# Side-chain requirements of a helical minibinder for a bacterial YjbQ family protein

An exposed β-sheet poses a mixed chemical problem: a binder must cover nonpolar side chains while accommodating the polar groups among them. At this site on a bacterial YjbQ family protein, the strands presented phenylalanine, tyrosine, valine and isoleucine alongside threonine and glutamate.

Target sequence: MFKEITFRTSSREEAVDITDQVQAAIAEAGVDEGFVFIYVPHSTAAVSIHARLEQGEAPRLERMLNTAYPDQDAPHTTKAAFVAPTEVGIVKDGRMLLGEDQRIYFYEFAGPAERKVYLYIGS

Starting minibinder, 82 residues: SDLERLLRRLFEIAEEEGPEAFEEAAKIAKQVMAAAVEGNDERRDRVIEANRDKLTPEDIELLRNFKDAGPAYLAEALRALQ

Predicted structure:
Amino acid sequence: MFKEITFRTSSREEAVDITDQVQAAIAEAGVDEGFVFIYVPHSTAAVSIHARLEQGEAPRLERMLNTAYPDQDAPHTTKAAFVAPTEVGIVKDGRMLLGEDQRIYFYEFAGPAERKVYLYIGS
Amino acid sequence: SDLERLLRRLFEIAEEEGPEAFEEAAKIAKQVMAAAVEGNDERRDRVIEANRDKLTPEDIELLRNFKDAGPAYLAEALRALQ
């Protein structure tokens, strides 16, 4: 089952917690056990699963990116490519399995912008 | 489609070998899909070679089908599954 999530980002760079939206889409799909595929179809945005960010906390990924990509020619597209355009998860009991402290983050690198995320939910 | 076969293979690994095996397999698959979105077949092949000892011949063949892709690749593949 194909689903689309849309939203607007408000800053040039930000991390948006989309966990609740992804879980709601899975519940709507009615898949009890299966898989979920998450795809960000934007060259300047990405998706990652990691521990919940606190207020003012810079993602560990940002520090890694600054070390790995010292080239300044296209840092926002380079950052998006480094993070990843996809995530994959297992669905059990009608929801994506996540660790207790894990959240799904959409990363914006060239906002503010209208953004979409594609979901494929199957069994 | 090759995308659907990959996703079903990952689910099979989760069922048969558990969540740790799924996470390792998913990491490899995500790197290959990222390379496909970039249209970077050389990066894809490096990911496959670096992980050859963790992949069956069938897994390798499936991952190699993610080639000559561009930024719209996965969006088109997802639409084809409808």
């Amino acid at each position: 089952m194909f689903k689309e999530i849309t939203f607007r980002t408000s800053s040039r760079e930000e991390a948006v917690d989309i966990t609740d939206q992804v879980q709601a889409a899975i519940a709507e799909a009615g898949v009890d056990e299966g898989f979920v595929f998450i795809y960000v179809p934007h060259s300047t945005a990405a998706v990652s699963i990691h521990a919940r960010l606190e207020q003012g906390e810079a993602p560990r990924l940002e520090r890694m990116l600054n070390t790995a990509y010292p080239d300044q020619d296209a840092p926002h597209t380079t950052k998006a490519a480094f993070v990843a355009p996809t995530e994959v998860g297992i669905v059990k009991d009608g929801r994506m399995l996540l660790g207790e402290d894990q959240r799904i983050y959409f990363y914006e690198f060239a906002g503010p912008a209208e953004r979409k995320v594609y979901l494929y939910i199957g069994s | 489609s090759d995308l659907e076969r990959l996703l079903r293979r990952l689910f099979e690994i989760a069922e048969e070998e558990g969540p740790e095996a799924f996470e390792e397999a998913a990491k490899i698959a995500k790197q290959v899909m990222a390379a496909a979105v970039e249209g970077n077949d050389e990066r894809r092949d490096r990911v496959i070679e670096a992980n050859r000892d963790k992949l069956t011949p069938e897994d390798i063949e499936l991952l190699r089908n993610f080639k000559d892709a561009g930024p719209a690749y996965l969006a088109e593949a997802l639409r084809a599954l409808q």

All structures and all gains or losses in binding were computed, and none was checked by experiment. The binder met the sheet mainly through helices 1, 2 and 5. Every mutation was in the binder, and each mutant was compared with the parent sequence, the best design up to that point.

## 1. Position 26

The first mutant had lysine in place of Ala26, a helix 2 residue with no stable target contact. Computed binding went up, and this became the parent sequence. Lys26 formed a salt bridge with target Glu87, lay against target Val88 and hydrogen-bonded to its backbone. Lysine's length and charge probably reached partners that alanine could not.

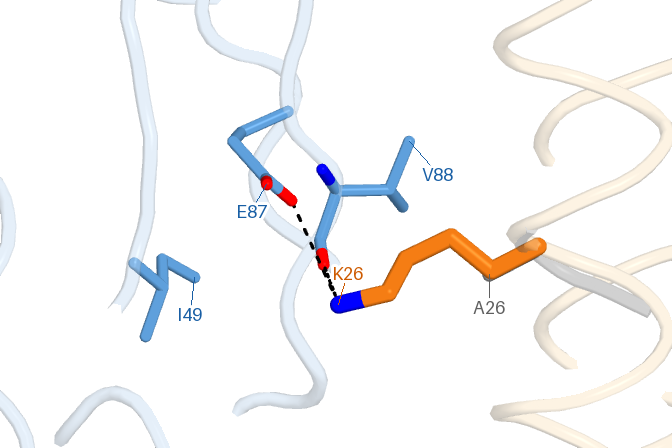
Lysine (orange) in place of Ala26 (gray), with target Ile49, Glu87 and Val88 (blue). Here and below, any dashes link polar atoms that lie close in one sampled model; the description keeps to bonds found in a majority of the models.

## 2. Positions 30, 72 and 81

Leucine in place of Lys30 accompanied serine in place of Ala72 and histidine in place of Leu81. Lys30 had paired with target Glu87 and Leu81 had touched target Tyr120, while Ala72 lacked a regular partner. The mutant ranked far lower and was discarded. It could not be docked reliably, possibly because the salt bridge was removed.

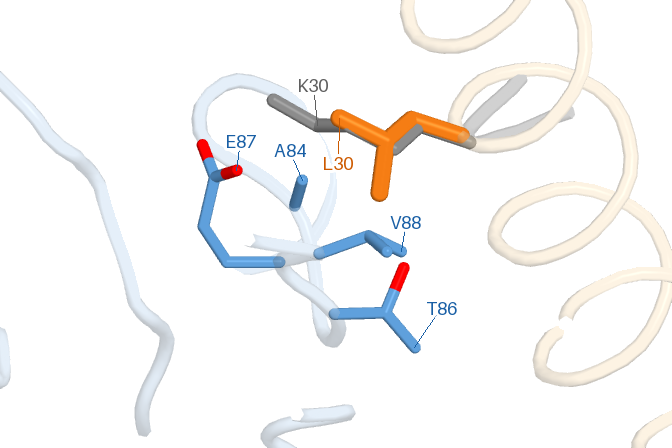
Leucine in place of Lys30, overlaid on the parent pose, near target Glu87.

## 3. Position 68

Glutamate in place of Asp68 lengthened a loop residue that had no persistent target contact. Predicted binding was much weaker, and aspartate was kept. The binder's placement became uncertain, a result the contacts did not explain.

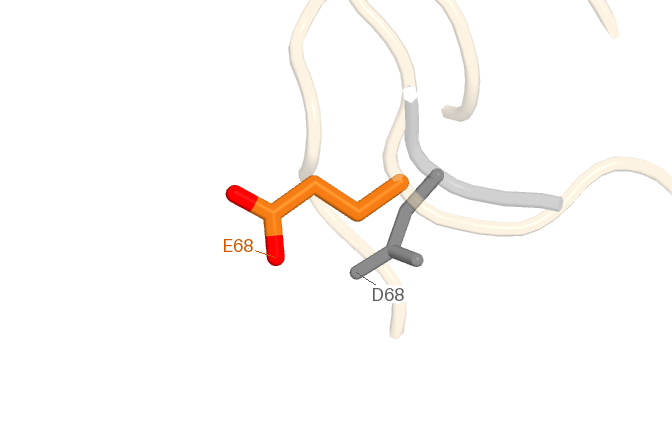
Glutamate in place of Asp68, with no target residue close enough to draw.

## 4. Position 30

Leucine in place of Lys30, a helix 2 partner of target Glu87, was next tested alone. Computed binding fell steeply, leaving no dependable model of the complex. Leucine cannot pair with a carboxylate, and this loss could have sufficed to explain mutant 2.

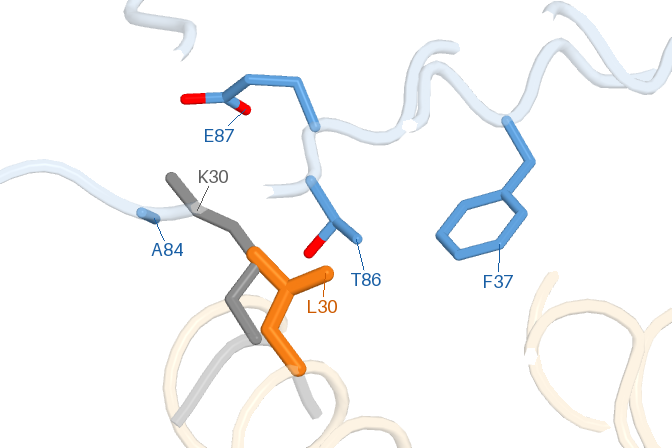
Leucine in place of Lys30, with target Phe37, Ala84, Thr86 and Glu87.

## 5. Positions 33, 75 and 78

This mutant carried leucine in place of Met33, isoleucine in place of Ala75 and valine in place of Leu78. Met33 had touched target Phe37 and Thr86, Ala75 target Tyr118, and Leu78 target Phe2, Phe37, Tyr39 and Tyr120. It was far inferior by the score and had no credible bound arrangement. Although still nonpolar, the β-branched replacements may have suited helix 5 and the aromatic surface poorly.

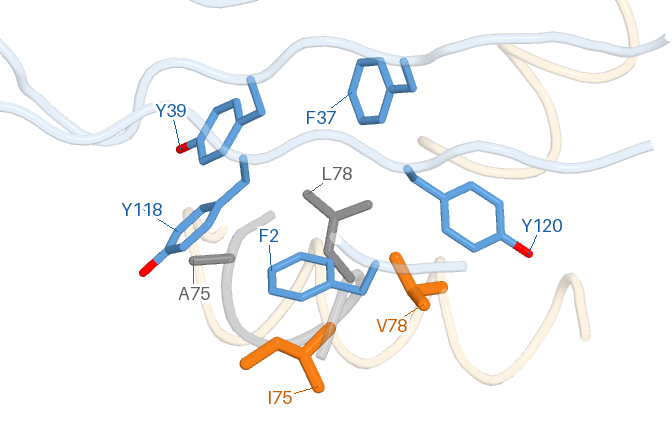
Valine in place of Leu78 and isoleucine in place of Ala75, with target Phe2, Phe37, Tyr39, Tyr118 and Tyr120.

## 6. Position 34

Arginine was introduced in place of Ala34, which rested on target Pro85 from helix 2. The mutant ranked much lower, and its interface was unresolved. A long, charged side chain probably did not fit so near the target loop.

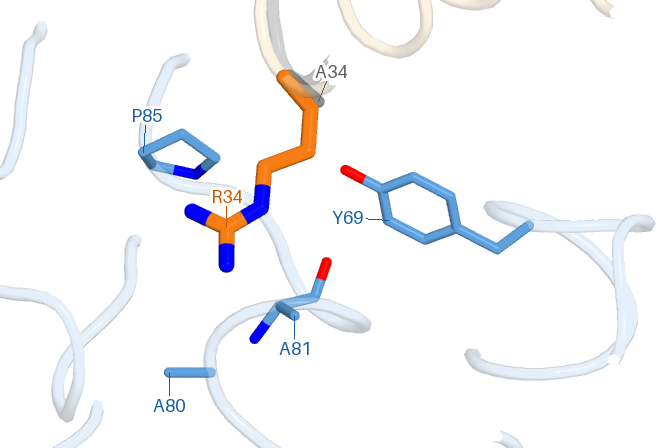
Arginine in place of Ala34, with target Tyr69, Ala80, Ala81 and Pro85.

## 7. Position 14

Isoleucine in place of Ala14 enlarged a helix 1 residue lying against target Ile90. Predicted binding weakened greatly, and no new contacts could be assigned. The methyl group may already have filled the available space.

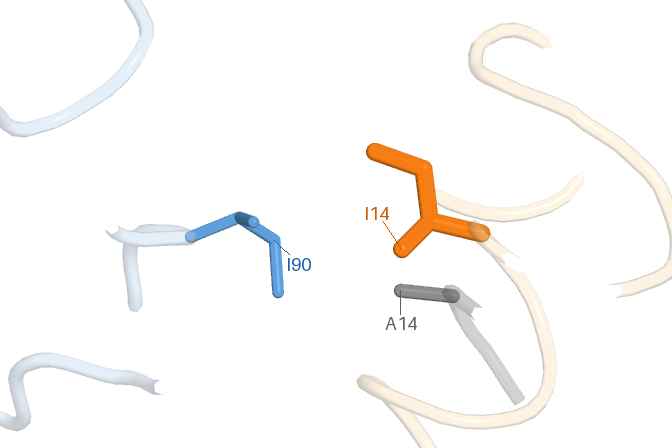
Isoleucine in place of Ala14, beside target Ile90.

## 8. Positions 11, 22 and 38

The mutations were isoleucine in place of Phe11, methionine in place of Phe22 and lysine in place of Glu38. Phe11 had covered target Gly34, Phe22 had spanned target Val88 to Ile90, and Glu38 had grazed target Ala81. Computed binding went down sharply, without a trustworthy complex. Lost aromatic packing was a plausible cause, but could not be separated from the charge reversal.

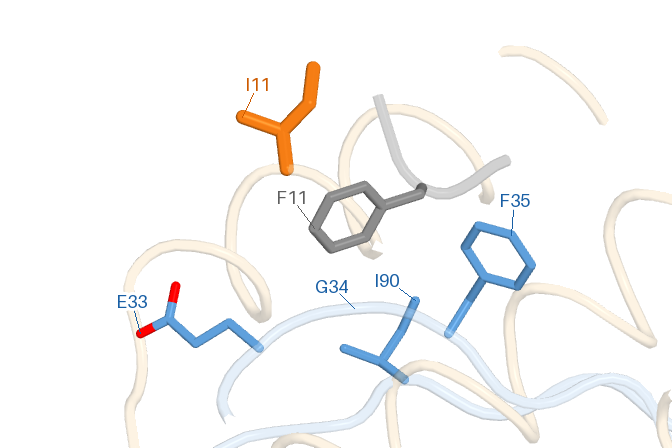
Isoleucine in place of Phe11, overlaid on the parent pose, near target Gly34, Phe35 and Ile90.

## 9. Positions 30, 71 and 75

Threonine in place of Lys30 came with isoleucine in place of Pro71 and phenylalanine in place of Ala75. The original residues had, respectively, paired with target Glu87, made a backbone hydrogen bond to target Tyr39 and touched target Tyr118. The combination ranked far below the parent sequence and could not be placed with confidence. Removing the charge of Lys30 was again a likely contributor.

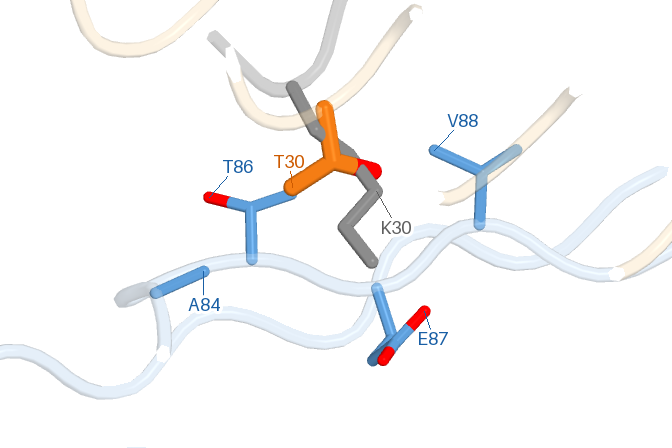
Threonine in place of Lys30, with target Ala84, Thr86, Glu87 and Val88.

## 10. Position 26

Glycine in place of Lys26 removed a side chain that engaged target Glu87 and Val88. Predicted binding was far weaker, with no reliable docking. Besides surrendering those interactions, flexible glycine may have loosened helix 2.

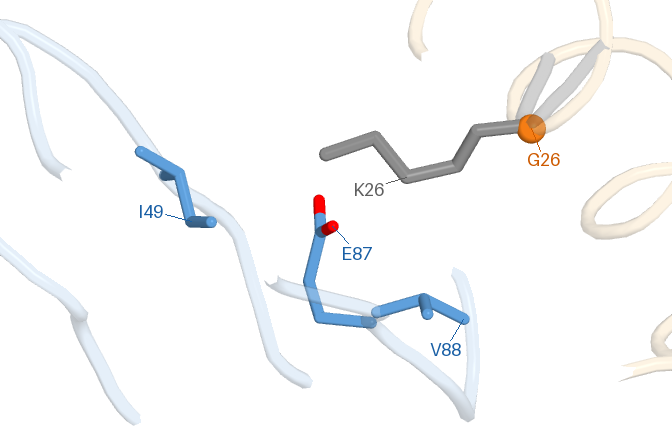
Glycine in place of Lys26, overlaid on the parent pose, near target Glu87 and Val88.

## 11. Positions 71, 72 and 75

This mutant had phenylalanine in place of both Pro71 and Ala75, and methionine in place of Ala72. The Pro71 backbone had bonded to target Tyr39 and Ala75 had met target Tyr118, whereas Ala72 had no lasting contact. It was inferior by the score and was not retained.

Phe71 and Phe75 both reached target Phe37 and Tyr39, Phe75 also met target Phe2, Tyr118 and Tyr120, and Met72 touched target Tyr39. However, the hydrogen bond vanished, Leu74 lost target Tyr39, and Leu78 lost target Phe37 and Tyr39. The added bulk apparently displaced useful packing.

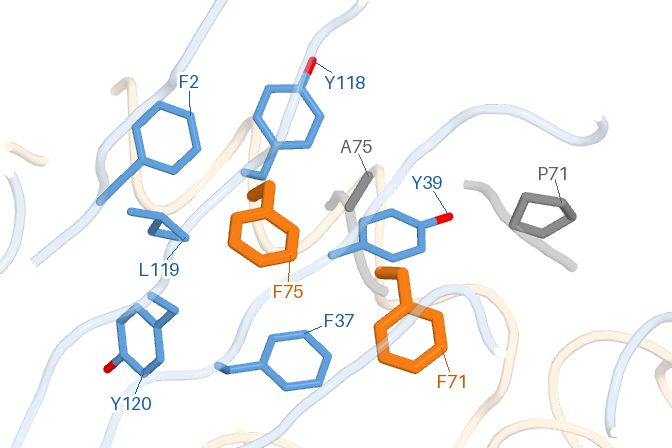
Phenylalanine in place of Ala75 and Pro71, with the old binder overlaid on the new pose, near target Phe37, Tyr39 and Tyr118.

## 12. Positions 26, 30 and 71

Glycine in place of Lys26 and leucine in place of Lys30 altered the partners of target Glu87, while serine in place of Pro71 changed the loop residue bonded to target Tyr39. Computed binding dropped heavily, and the bound geometry was uncertain. Each lysine mutation had been damaging alone, so little could be inferred about serine.

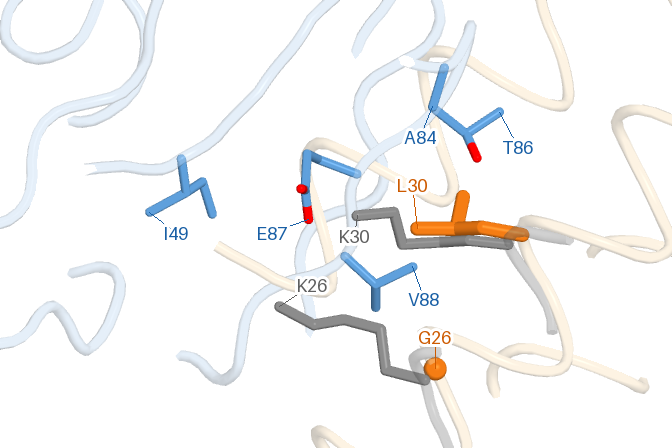
Leucine in place of Lys30 and glycine in place of Lys26, overlaid on the parent pose, near target Glu87 and Val88.

## 13. Positions 30, 33 and 79

Leucine in place of Lys30 was combined with phenylalanine in place of Met33 and lysine in place of Arg79. Lys30 had engaged target Glu87, Met33 target Phe37 and Thr86, and Arg79 target Phe2 and, through a hydrogen bond, Tyr118. By the score, this mutant was greatly inferior. No convincing complex emerged, and the loss of Lys30 may have masked any other effect.

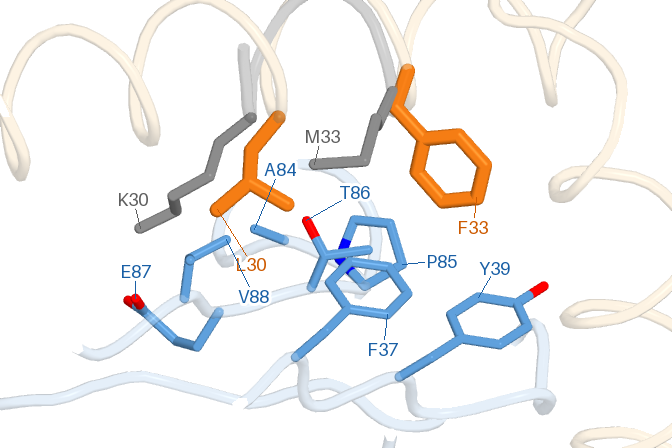
Leucine in place of Lys30 and phenylalanine in place of Met33, overlaid on the parent pose, near target Phe37, Thr86 and Glu87.

## 14. Position 3

Glutamine was tested in place of Leu3, which leaned on target Phe37 from helix 1. The mutant ranked far lower and had no well-defined placement. A polar amide probably covered the phenyl ring less favorably than leucine.

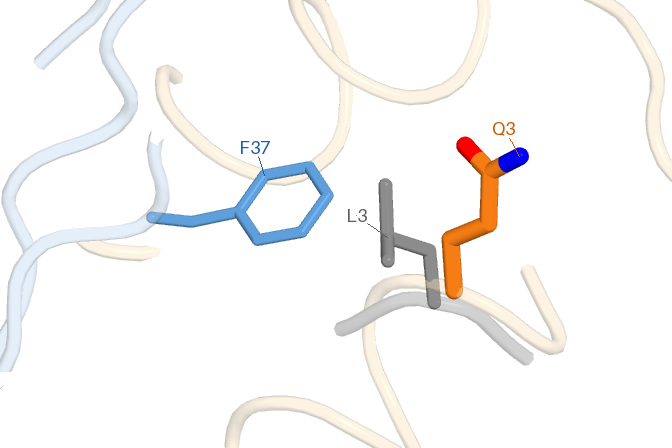
Glutamine in place of Leu3, overlaid on the parent pose, beside target Phe37.

## 15. Positions 3, 11 and 74

Glutamine in place of Leu3 recurred with tyrosine in place of Phe11 and histidine in place of Leu74. These positions had contacted target Phe37, Gly34 and Tyr39, respectively. Predicted binding was much weaker, and the interface could not be modelled reliably. Every mutation added polarity, but Gln3 alone could have accounted for the decline.

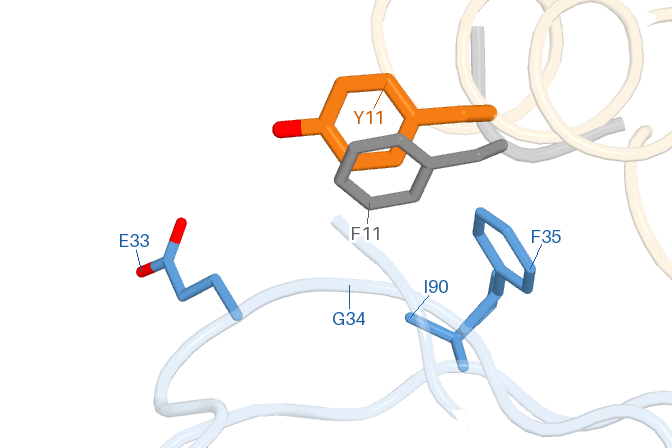
Tyrosine in place of Phe11, overlaid on the parent pose, near target Gly34, Phe35 and Ile90.

## 16. Positions 33, 72 and 81

Phenylalanine in place of Met33 joined serine in place of Ala72 and histidine in place of Leu81. Met33 had lain against target Phe37 and Thr86, and Leu81 against target Tyr120; Ala72 had no consistent partner. The mutant ranked higher and became the parent sequence.

Phe33 kept methionine's partners, Ser72 remained unengaged, and His81 hydrogen-bonded to target Lys116 while contacting target Tyr118. Either aromatic packing or the new bond may have helped. These mutations had all appeared in mutant 2 or 13, further implicating the loss of Lys30 there.

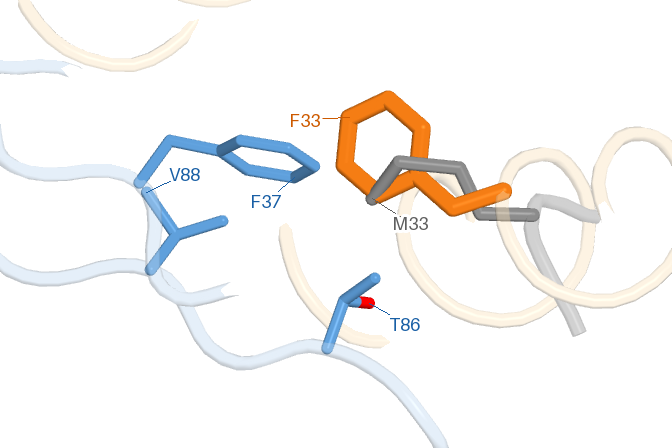
Phenylalanine in place of Met33, with target Phe37, Thr86 and Val88.

## 17. Positions 11, 26 and 81

This mutant had tyrosine in place of Phe11, valine in place of Lys26 and glutamine in place of His81. Phe11 had touched target Glu33, Gly34 and Ile90, Lys26 target Glu87 and Val88, and His81 target Lys116 and Tyr118. Computed binding went down, so the parent sequence stood.

Tyr11 still met target Gly34 and Ile90, but Val26 kept only nonpolar contact with target Val88, and Gln81 merely brushed target Phe2. The missing salt bridge and hydrogen bonds were the likely cost.

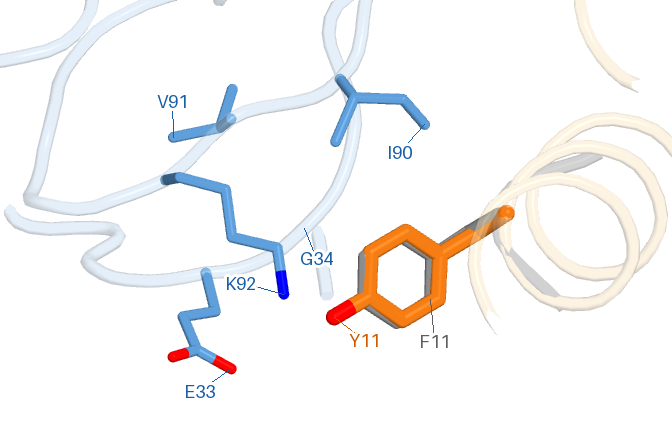
Tyrosine in place of Phe11, near target Glu33, Gly34 and Ile90.

## 18. Positions 4, 11 and 12

Helix 1 received tyrosine in place of Glu4, leucine in place of Phe11 and arginine in place of Glu12. Glu4 had hydrogen-bonded to target Tyr120, Phe11 had covered target Glu33, Gly34 and Ile90, and Glu12 had no sustained contact. Predicted binding was stronger, and the mutations were kept.

Tyr4 settled against target Phe35 and Tyr120 and hydrogen-bonded to the backbone of target Ser123. Leu11 retained target Gly34 and Ile90, while Arg12 found no stable partner. Nearby, Leu3 gained packing with target Tyr120 and Arg8 with target Ser123, although Glu15 lost a salt bridge to target Lys92. Tyr4 was a plausible source of the gain, but was never tested alone.

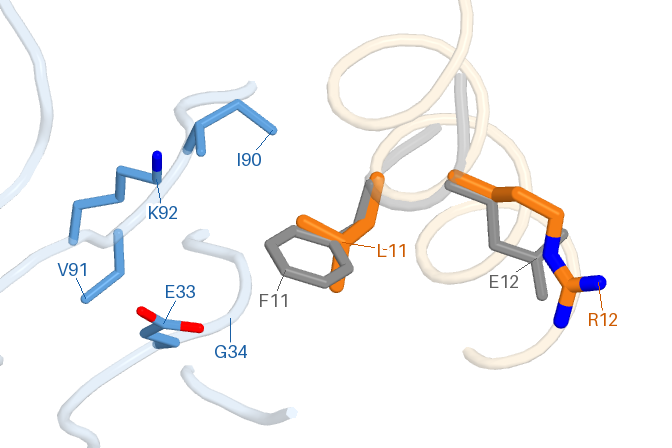
Leucine in place of Phe11 and arginine in place of Glu12, near target Gly34, Ile90 and Lys92.

## The resulting design and the preferences of the site

Mutant 18 was the best overall and ranked far above the starting design. It had acquired Tyr4, Leu11, Arg12, Lys26, Phe33, Ser72 and His81. Its interface was predicted with confidence, although His81 no longer figured among the contacts.

Final sequence: SDLYRLLRRLLRIAEEEGPEAFEEAKKIAKQVFAAAVEGNDERRDRVIEANRDKLTPEDIELLRNFKDAGPSYLAEALRAHQ

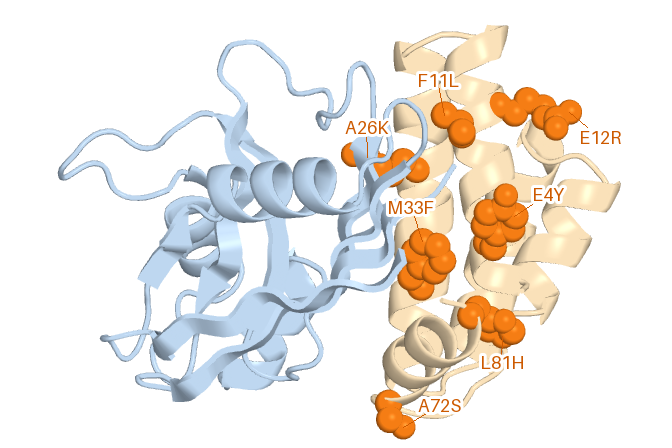
The final complex, with the target pale blue, the binder pale orange and side chains differing from the start as orange spheres.

The predictions favored lysines at binder positions 26 and 30, both paired with target Glu87, beside a broad nonpolar surface. Binder Leu3, Leu7, Phe33, Val37, Leu74 and Leu78 covered the target's aromatic patch, while binder Leu10, Leu11 and Phe22 covered target Val88 and Ile90. Aromatic residues at binder positions 4 and 33 were favored, though only within combinations.

The predictions disfavored removing either lysine, making Leu3 polar, enlarging Ala14 or Ala34, and crowding positions 71, 72 and 75 together. They also favored retaining Asp68, for reasons the interface did not reveal.